# A Helical Minibinder for a Pseudomonas L-Arabinose Transporter ATP-Binding Protein

How can a binder cover an uneven, largely nonpolar surface while accommodating the charges around it? This site on the L-arabinose transporter ATP-binding protein from Pseudomonas posed that problem. Its helices placed bulky aromatic rings beside a low stretch of alanine and glycine, with acidic side chains and an arginine nearby.

Target sequence, possibly one domain of the protein: MATATPDSKIVHALGLIDTAEHPTEVRFATAYATGYIEALYDAKLITAPAVQCYRDDAQARRARRLTELGVGDQG

Starting design, a 79-residue minibinder: NDEKLEGESEEEREARLHLSRLLKYHLVKEFKKLFKEIKDEGIPDEELREQMKRFGKKVGMTDEELEKAINDILEEVFG

The predicted pose of the binder on its target:
């Protein structure tokens, strides 16, 4: 990994959501990814469309992983 | 002379430091929101501290950075 781009840092952070083993860790990983996404947008290192896509992606991964770990309601 | 470049390298360092401050600000903000939610759910503070330490090490934070961040977040949430 000779180059660490803003997008690659976000993708790595998003991946931590998918591999979290407990609901609390899912929430930590989501908060971490969101903080990274917002910081990079504030620093003008990613675009407005990109930041919205990353926000949506983080929330989708969070919901999916929590369901996989048995936190979601039935139905 | 790998670390030293023209004056642009110093400007890049300042931009990196600025990003570091923004990252800390946004991470603390997101984790404060999270800790408030978890406090309302009744999860023990000791469990939160352990999970935060494990997660921080996974993302490469030093022990000193972790301790400071955890204390700052818990002081705001509990204070």
């Amino acid at each position: 990994m000779a180059t660490a781009t803003p997008d690659s840092k976000i993708v790595h952070a998003l991946g931590l959501i998918d591999t979290a083993e407990h609901p609390t860790e899912v929430r930590f990983a989501t908060a971490y990814a969101t903080g990274y996404i917002e910081a990079l947008y504030d620093a003008k290192l990613i675009t407005a469309p990109a930041v919205q896509c990353y926000r949506d992606d983080a929330q989708a991964r969070r919901a999916r992983r929590l369901t996989e770990l048995g936190v979601g309601d039935q139905g | 002379n790998d670390e030293k470049l023209e004056g642009e390298s110093e400007e890049e360092r300042e931009a990196r430091l600025h990003l570091s401050r923004l990252l800390k600000y946004h991470l603390v903000k997101e984790f404060k929101k999270l800790f408030k939610e978890i406090k309302d759910e009744g999860i023990p503070d000791e469990e939160l501290r352990e999970q935060m330490k494990r997660f921080g090490k996974k993302v490469g934070m030093t022990d000193e950075e972790l301790e400071k961040a955890i204390n700052d977040i818990l002081e705001e949430v509990f204070g």

All structures and outcomes here were computed predictions, and none was measured experimentally.

The binder's first helix ran along the site, from L19 against target L40 and L45 to E37 beside target R27. Its second helix brought F55, K58 and V59 to the region around target L16 and Y32. Each trial introduced one or two mutations into the best binder so far, called the template.

## Trial 1: V59I

V59I performed about as well as the starting design in silico. Valine and isoleucine both rested against target Y32 from the second helix, so the extra carbon found no new partner. Valine was retained.

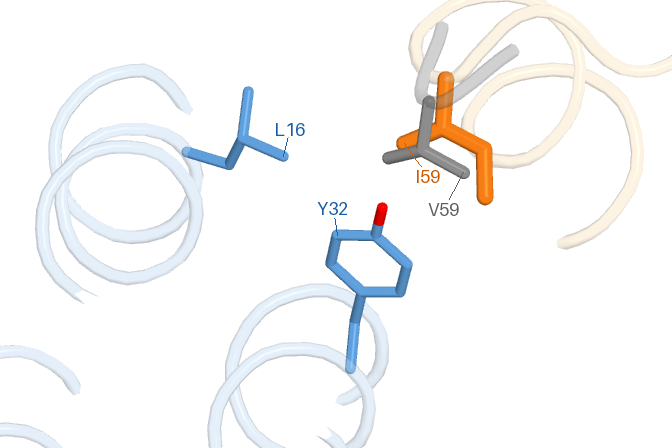
V59I beside target L16 and Y32, with the old side chain in gray, the new one in orange and target residues in blue. In every panel, a dashed line is a polar contact in that particular model; the description keeps to bonds found in a majority of the models.

## Trial 2: H26N/E30Q

H26N/E30Q made no clear difference to the prediction and was not kept. In the first helix, asparagine reproduced histidine's contacts with target G35, E38 and A39 and its hydrogen bond to target D42. Glutamine, similar in length to glutamate, still lay against target A31 and T34.

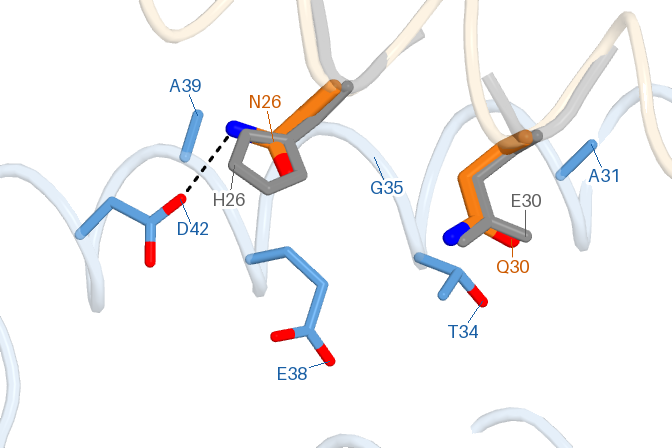
H26N/E30Q with target A31, T34, G35, E38, A39 and D42.

## Trial 3: L5E/Q51Y

L5E/Q51Y came out roughly level with the template. Binder position 5, in a loop, made no lasting target contact in either form. In the second helix, tyrosine preserved glutamine's contacts with target T24 and F28 and also reached target H22. Neither mutation was carried forward.

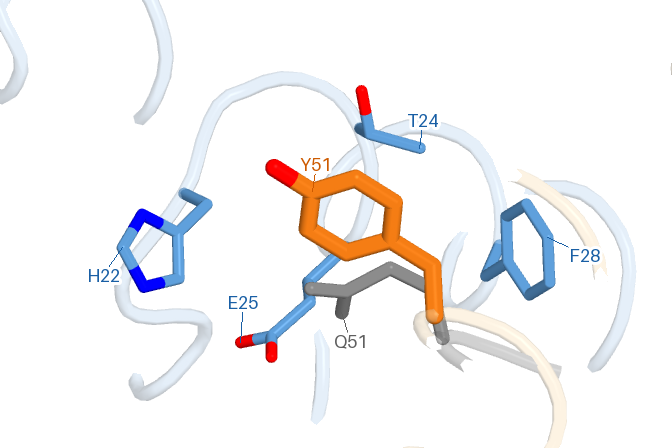
Q51Y near target H22, T24, E25 and F28.

## Trial 4: K58M

K58M outperformed the starting design in silico and became the template. Lysine had touched target L16 and formed a salt bridge with target E25. Methionine lay against both target L16 and Y32, while binder R54 took over the bridge. A flexible nonpolar chain probably suited this hydrophobic patch, with the acid still paired. Other contacts shifted too: binder I43 replaced Q51 against target T24, and binder E37 lost its bridge to target R27.

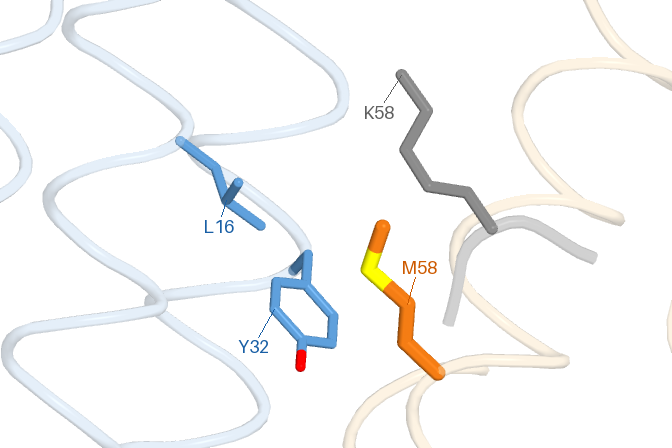
K58M with target L16 and Y32, the old binder superimposed on the new pose.

## Trial 5: L34F/F35N

L34F/F35N underperformed the template by a wide margin in silico and was discarded. In the first helix, L34 had touched target R27, F28 and A31, and phenylalanine kept only the first two. Binder N35 lost the contact that F35 had made with target F28, and binder M58 left both its partners. Poorer nonpolar coverage was a plausible cause, although the two mutations' effects could not be separated.

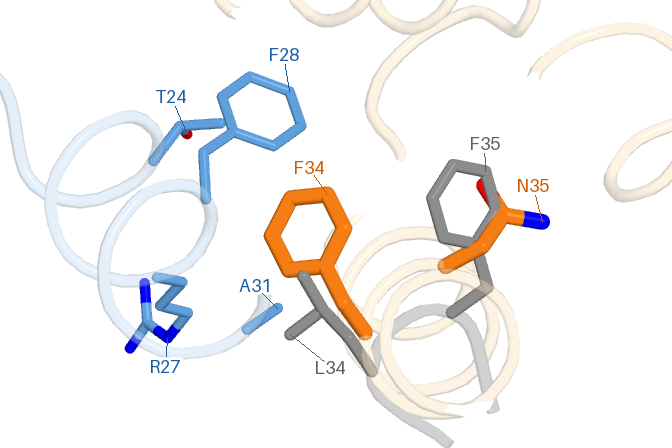
L34F/F35N beside target T24, R27, F28 and A31.

## Trial 6: F35V

In silico, F35V underperformed, so phenylalanine stayed. Valine only grazed target F28, where the larger ring had made steady contact. Being hydrophobic was apparently insufficient at this position without the reach to meet the target's ring.

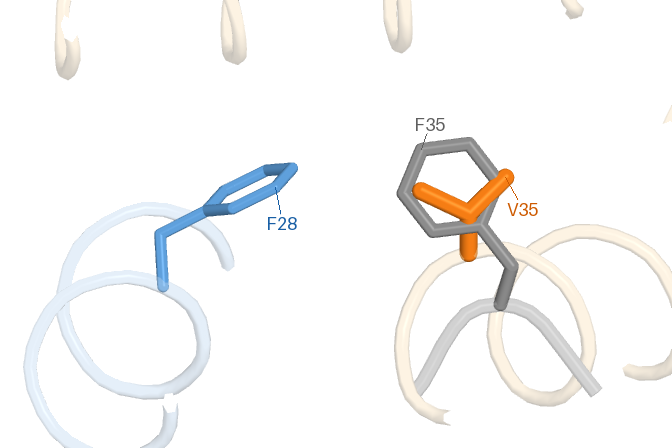
F35V and target F28.

## Trial 7: L22F

L22F was dropped after underperforming heavily in silico. Near the start of the first helix, phenylalanine retained leucine's contacts with target D42 and A43 and added target A39. Farther away, binder I38, I43 and M58 parted from target R27, T24 and L16, respectively, while other contacts formed. The bulky ring may have changed how the whole binder sat.

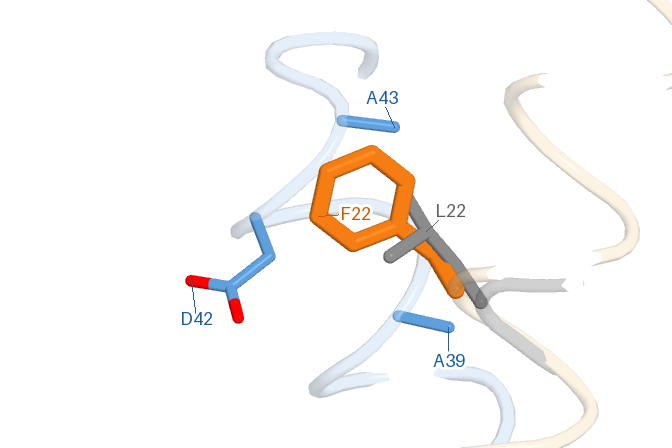
L22F with target A39, D42 and A43.

## Trial 8: L23R/R54P

The template held against L23R/R54P, which underperformed in silico. Binder R23 kept leucine's contacts with target Y36 and A39 and hydrogen-bonded to target Y32, but brought a positive charge near target K9. Proline removed the salt bridge to target E25 and may have disturbed the second helix, since it lacks a backbone amide hydrogen. Either mutation could have contributed.

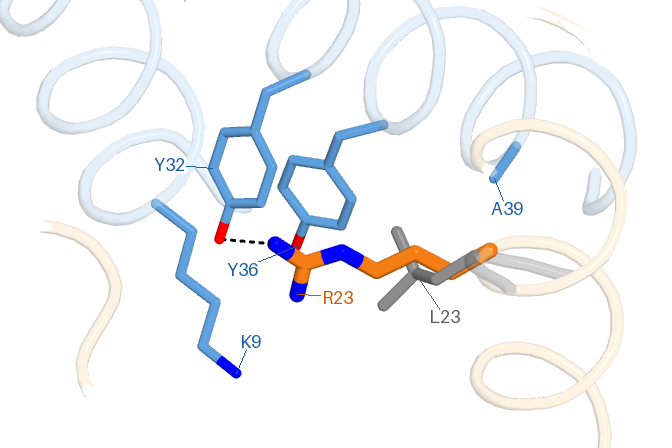
L23R among target K9, Y32, Y36 and A39.

## Trial 9: E30D

E30D underperformed sharply in silico and was set aside. Glutamate had lain across target A31 and T34, whereas aspartate only brushed them and target G35. Because the charge was unchanged, and glutamine had been tolerated in trial 2, length seemed to matter more here than charge.

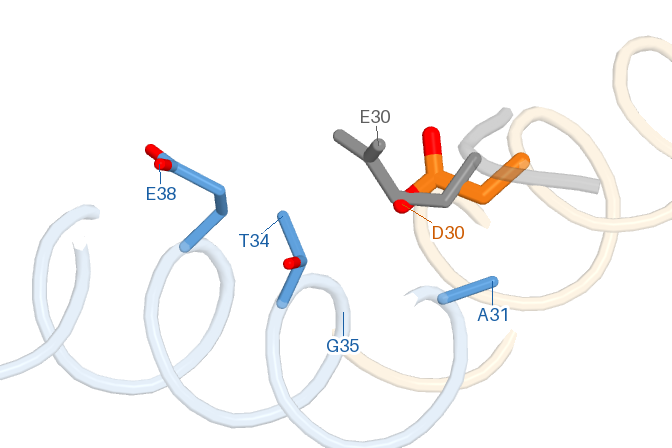
E30D near target A31, T34, G35 and E38.

## Trial 10: F35N/V59L

With F35N/V59L, the binder underperformed in silico, leaving the template unchanged. Asparagine again failed to hold target F28. Leucine kept valine's contact with target Y32 and added target L16, but binder M58 lost target Y32. The result fitted a need for a large side chain at binder position 35, without isolating it.

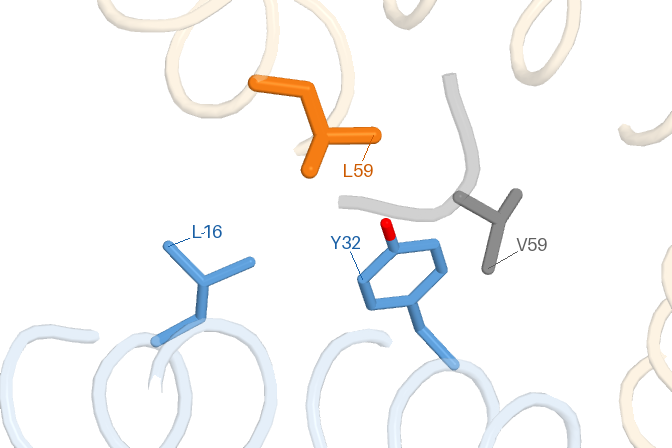
V59L with target L16 and Y32, the old binder overlaid on the new pose.

## Trial 11: R54D

R54D underperformed the template in silico, and arginine was retained. The salt bridge from the second helix to target E25 disappeared, and aspartate found no stable partner. A short acid was probably a poor substitute for a long cation opposite a carboxylate.

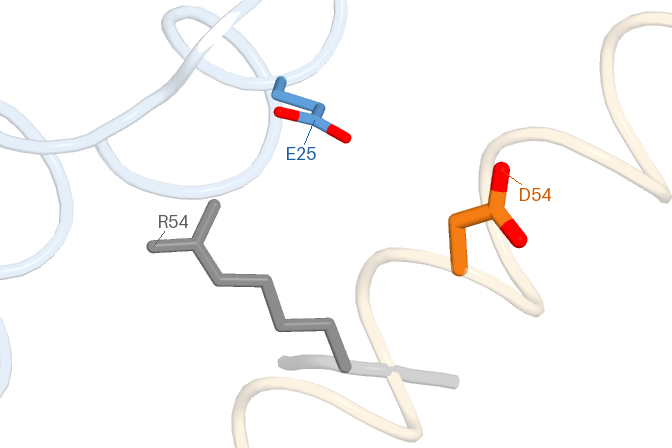
R54D and target E25, with the old binder aligned to the new pose.

## Trial 12: V59L

On its own, V59L underperformed greatly in silico and was not adopted. Leucine touched target Y32 as valine had, but binder M58 again lost that ring. Since isoleucine had been tolerated in the starting design, branching close to the backbone may have fitted better here. The contacts did not explain why this loss exceeded that of F35N/V59L.

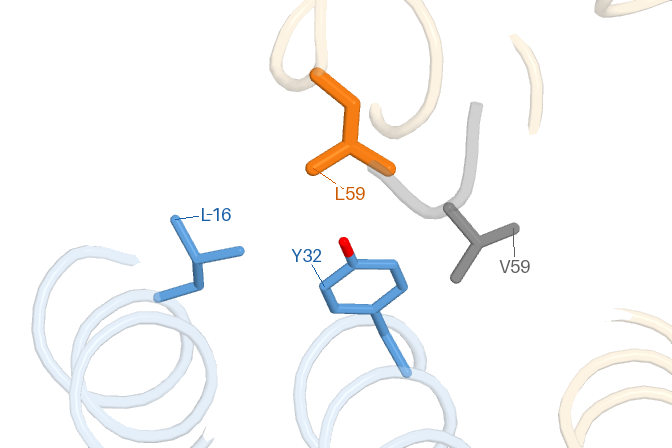
V59L beside target L16 and Y32, with the old binder placed onto the new pose.

## Trial 13: H26N/F31M

H26N/F31M outperformed the template in silico, and both mutations were carried forward with K58M. Asparagine kept the hydrogen bond to target D42 and the contacts with target G35, E38 and A39. Methionine met target F28 and A31, as phenylalanine had. Elsewhere, binder L22 gained target A39, and binder E37 regained its bridge to target R27.

A flexible methionine might have helped the first helix settle. However, H26N had been neutral only alongside E30Q on an earlier template, so neither mutation could be credited alone.

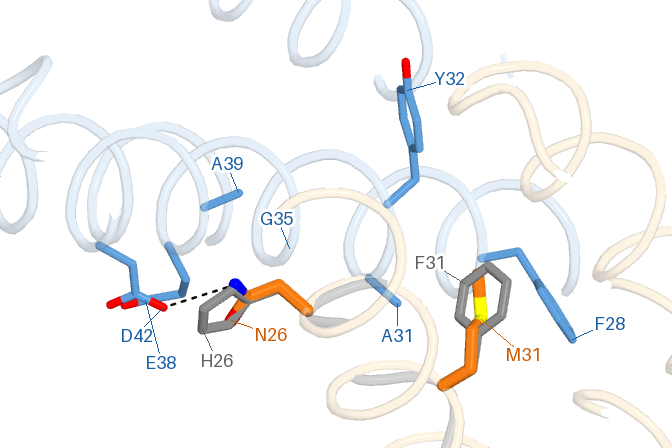
H26N/F31M with target F28, A31, Y32, G35, E38, A39 and D42.

## Trial 14: Q51L

Against the new template, Q51L underperformed severely in silico and was discarded. Glutamine had touched only target F28, while leucine also met target H22, T24 and E25. Binder M58 lost target Y32, among other shifts. Covering polar groups with a side chain unable to hydrogen-bond may have been costly, which would fit the earlier tolerance of tyrosine with its hydroxyl.

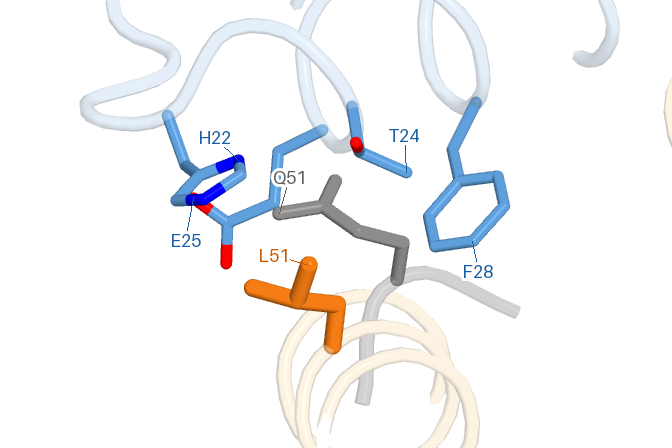
Q51L near target H22, T24, E25 and F28, the old binder superimposed on the new pose.

## Trial 15: L22M/L34H

L22M/L34H underperformed by a large margin in silico, so both leucines stayed. Binder L22 had contacted target A39, D42 and A43, and binder L34 had contacted target R27, F28 and A31. The variant could not be placed reliably on the target, so its contacts offered no explanation.

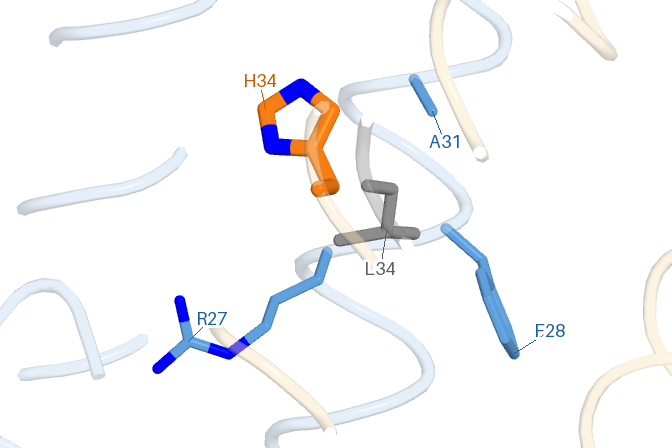
L34H with target R27, F28 and A31.

## Trial 16: N26Y/T62S

N26Y/T62S roughly matched the template in silico and did not replace it. Tyrosine covered target G35, E38 and A39 and hydrogen-bonded to target D42, suggesting that donors of quite different sizes could serve. Binder position 62, in a loop, had no steady partner before or after.

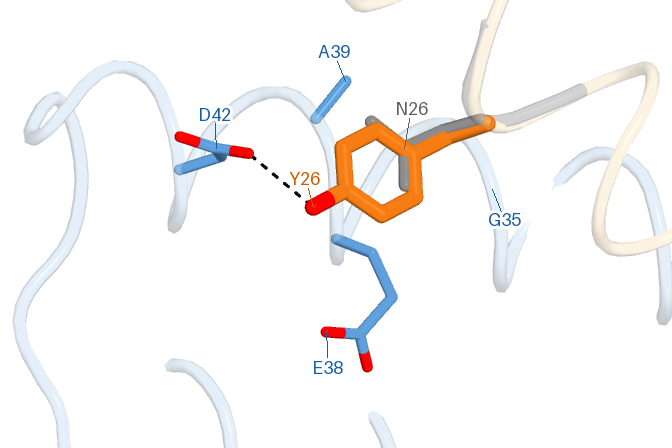
N26Y beside target G35, E38, A39 and D42.

## Trial 17: M52Y

In silico, M52Y underperformed substantially, and it was not kept. From the second helix, methionine had only skimmed target F28, whereas tyrosine pressed against it. Meanwhile, binder L34, E47 and M58 lost target A31, T24 and L16, respectively. The added ring may have crowded an already well-surrounded residue.

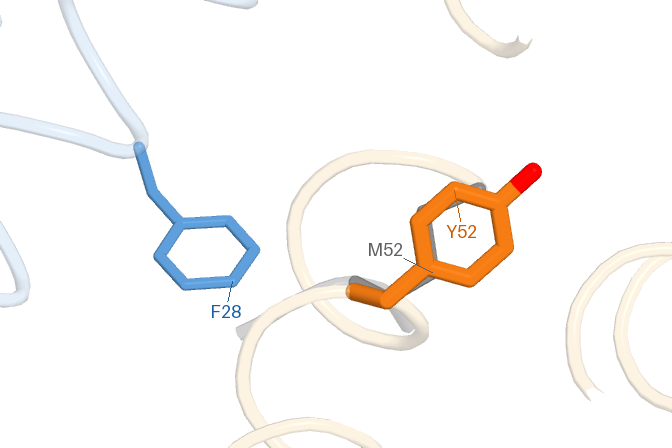
M52Y and target F28.

## The final design

The best design came from trial 13 and carried H26N/F31M/K58M. It far outperformed the start in silico, and its interface was predicted with confidence.

Final sequence: NDEKLEGESEEEREARLHLSRLLKYNLVKEMKKLFKEIKDEGIPDEELREQMKRFGKMVGMTDEELEKAINDILEEVFG

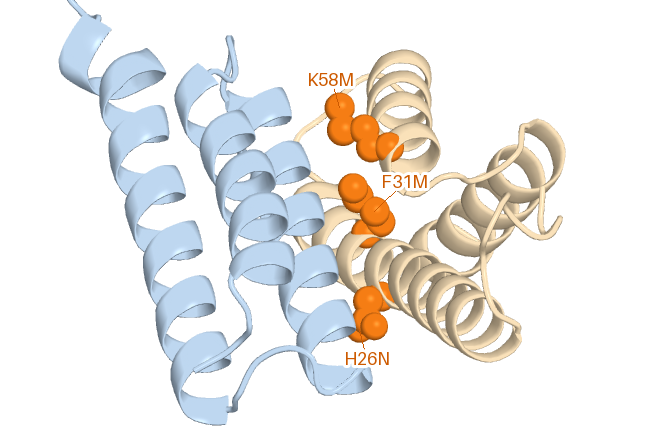
The final complex, with the target in pale blue, the binder in pale orange and the H26N/F31M/K58M side chains as orange spheres.

## What this target wanted from a binder

The predictions favored a nonpolar core around target F28 and Y32, supplied mainly by binder L27, M31, L34, F35, L48, F55, M58 and V59. Within it, they preferred a large ring at position 35, methionine over lysine at 58 and a β-branched residue at 59. Binder L19, L22 and L23 extended this coverage toward target A39, A43 and L45.

Among the binder's polar positions, the predictions favored a hydrogen-bond donor at 26 for target D42, a chain of glutamate's length at 30 and arginine at 54 for target E25. Binder E37 and E41 paired with target R27.

They disfavored shortening binder positions 30 or 35, adding aromatic bulk at 22 or 52, placing leucine at 51 or 59, and reversing the charge at 54. Extra contacts at a mutated residue often accompanied a poorer prediction, so each side chain had to be judged by its fit within the whole interface.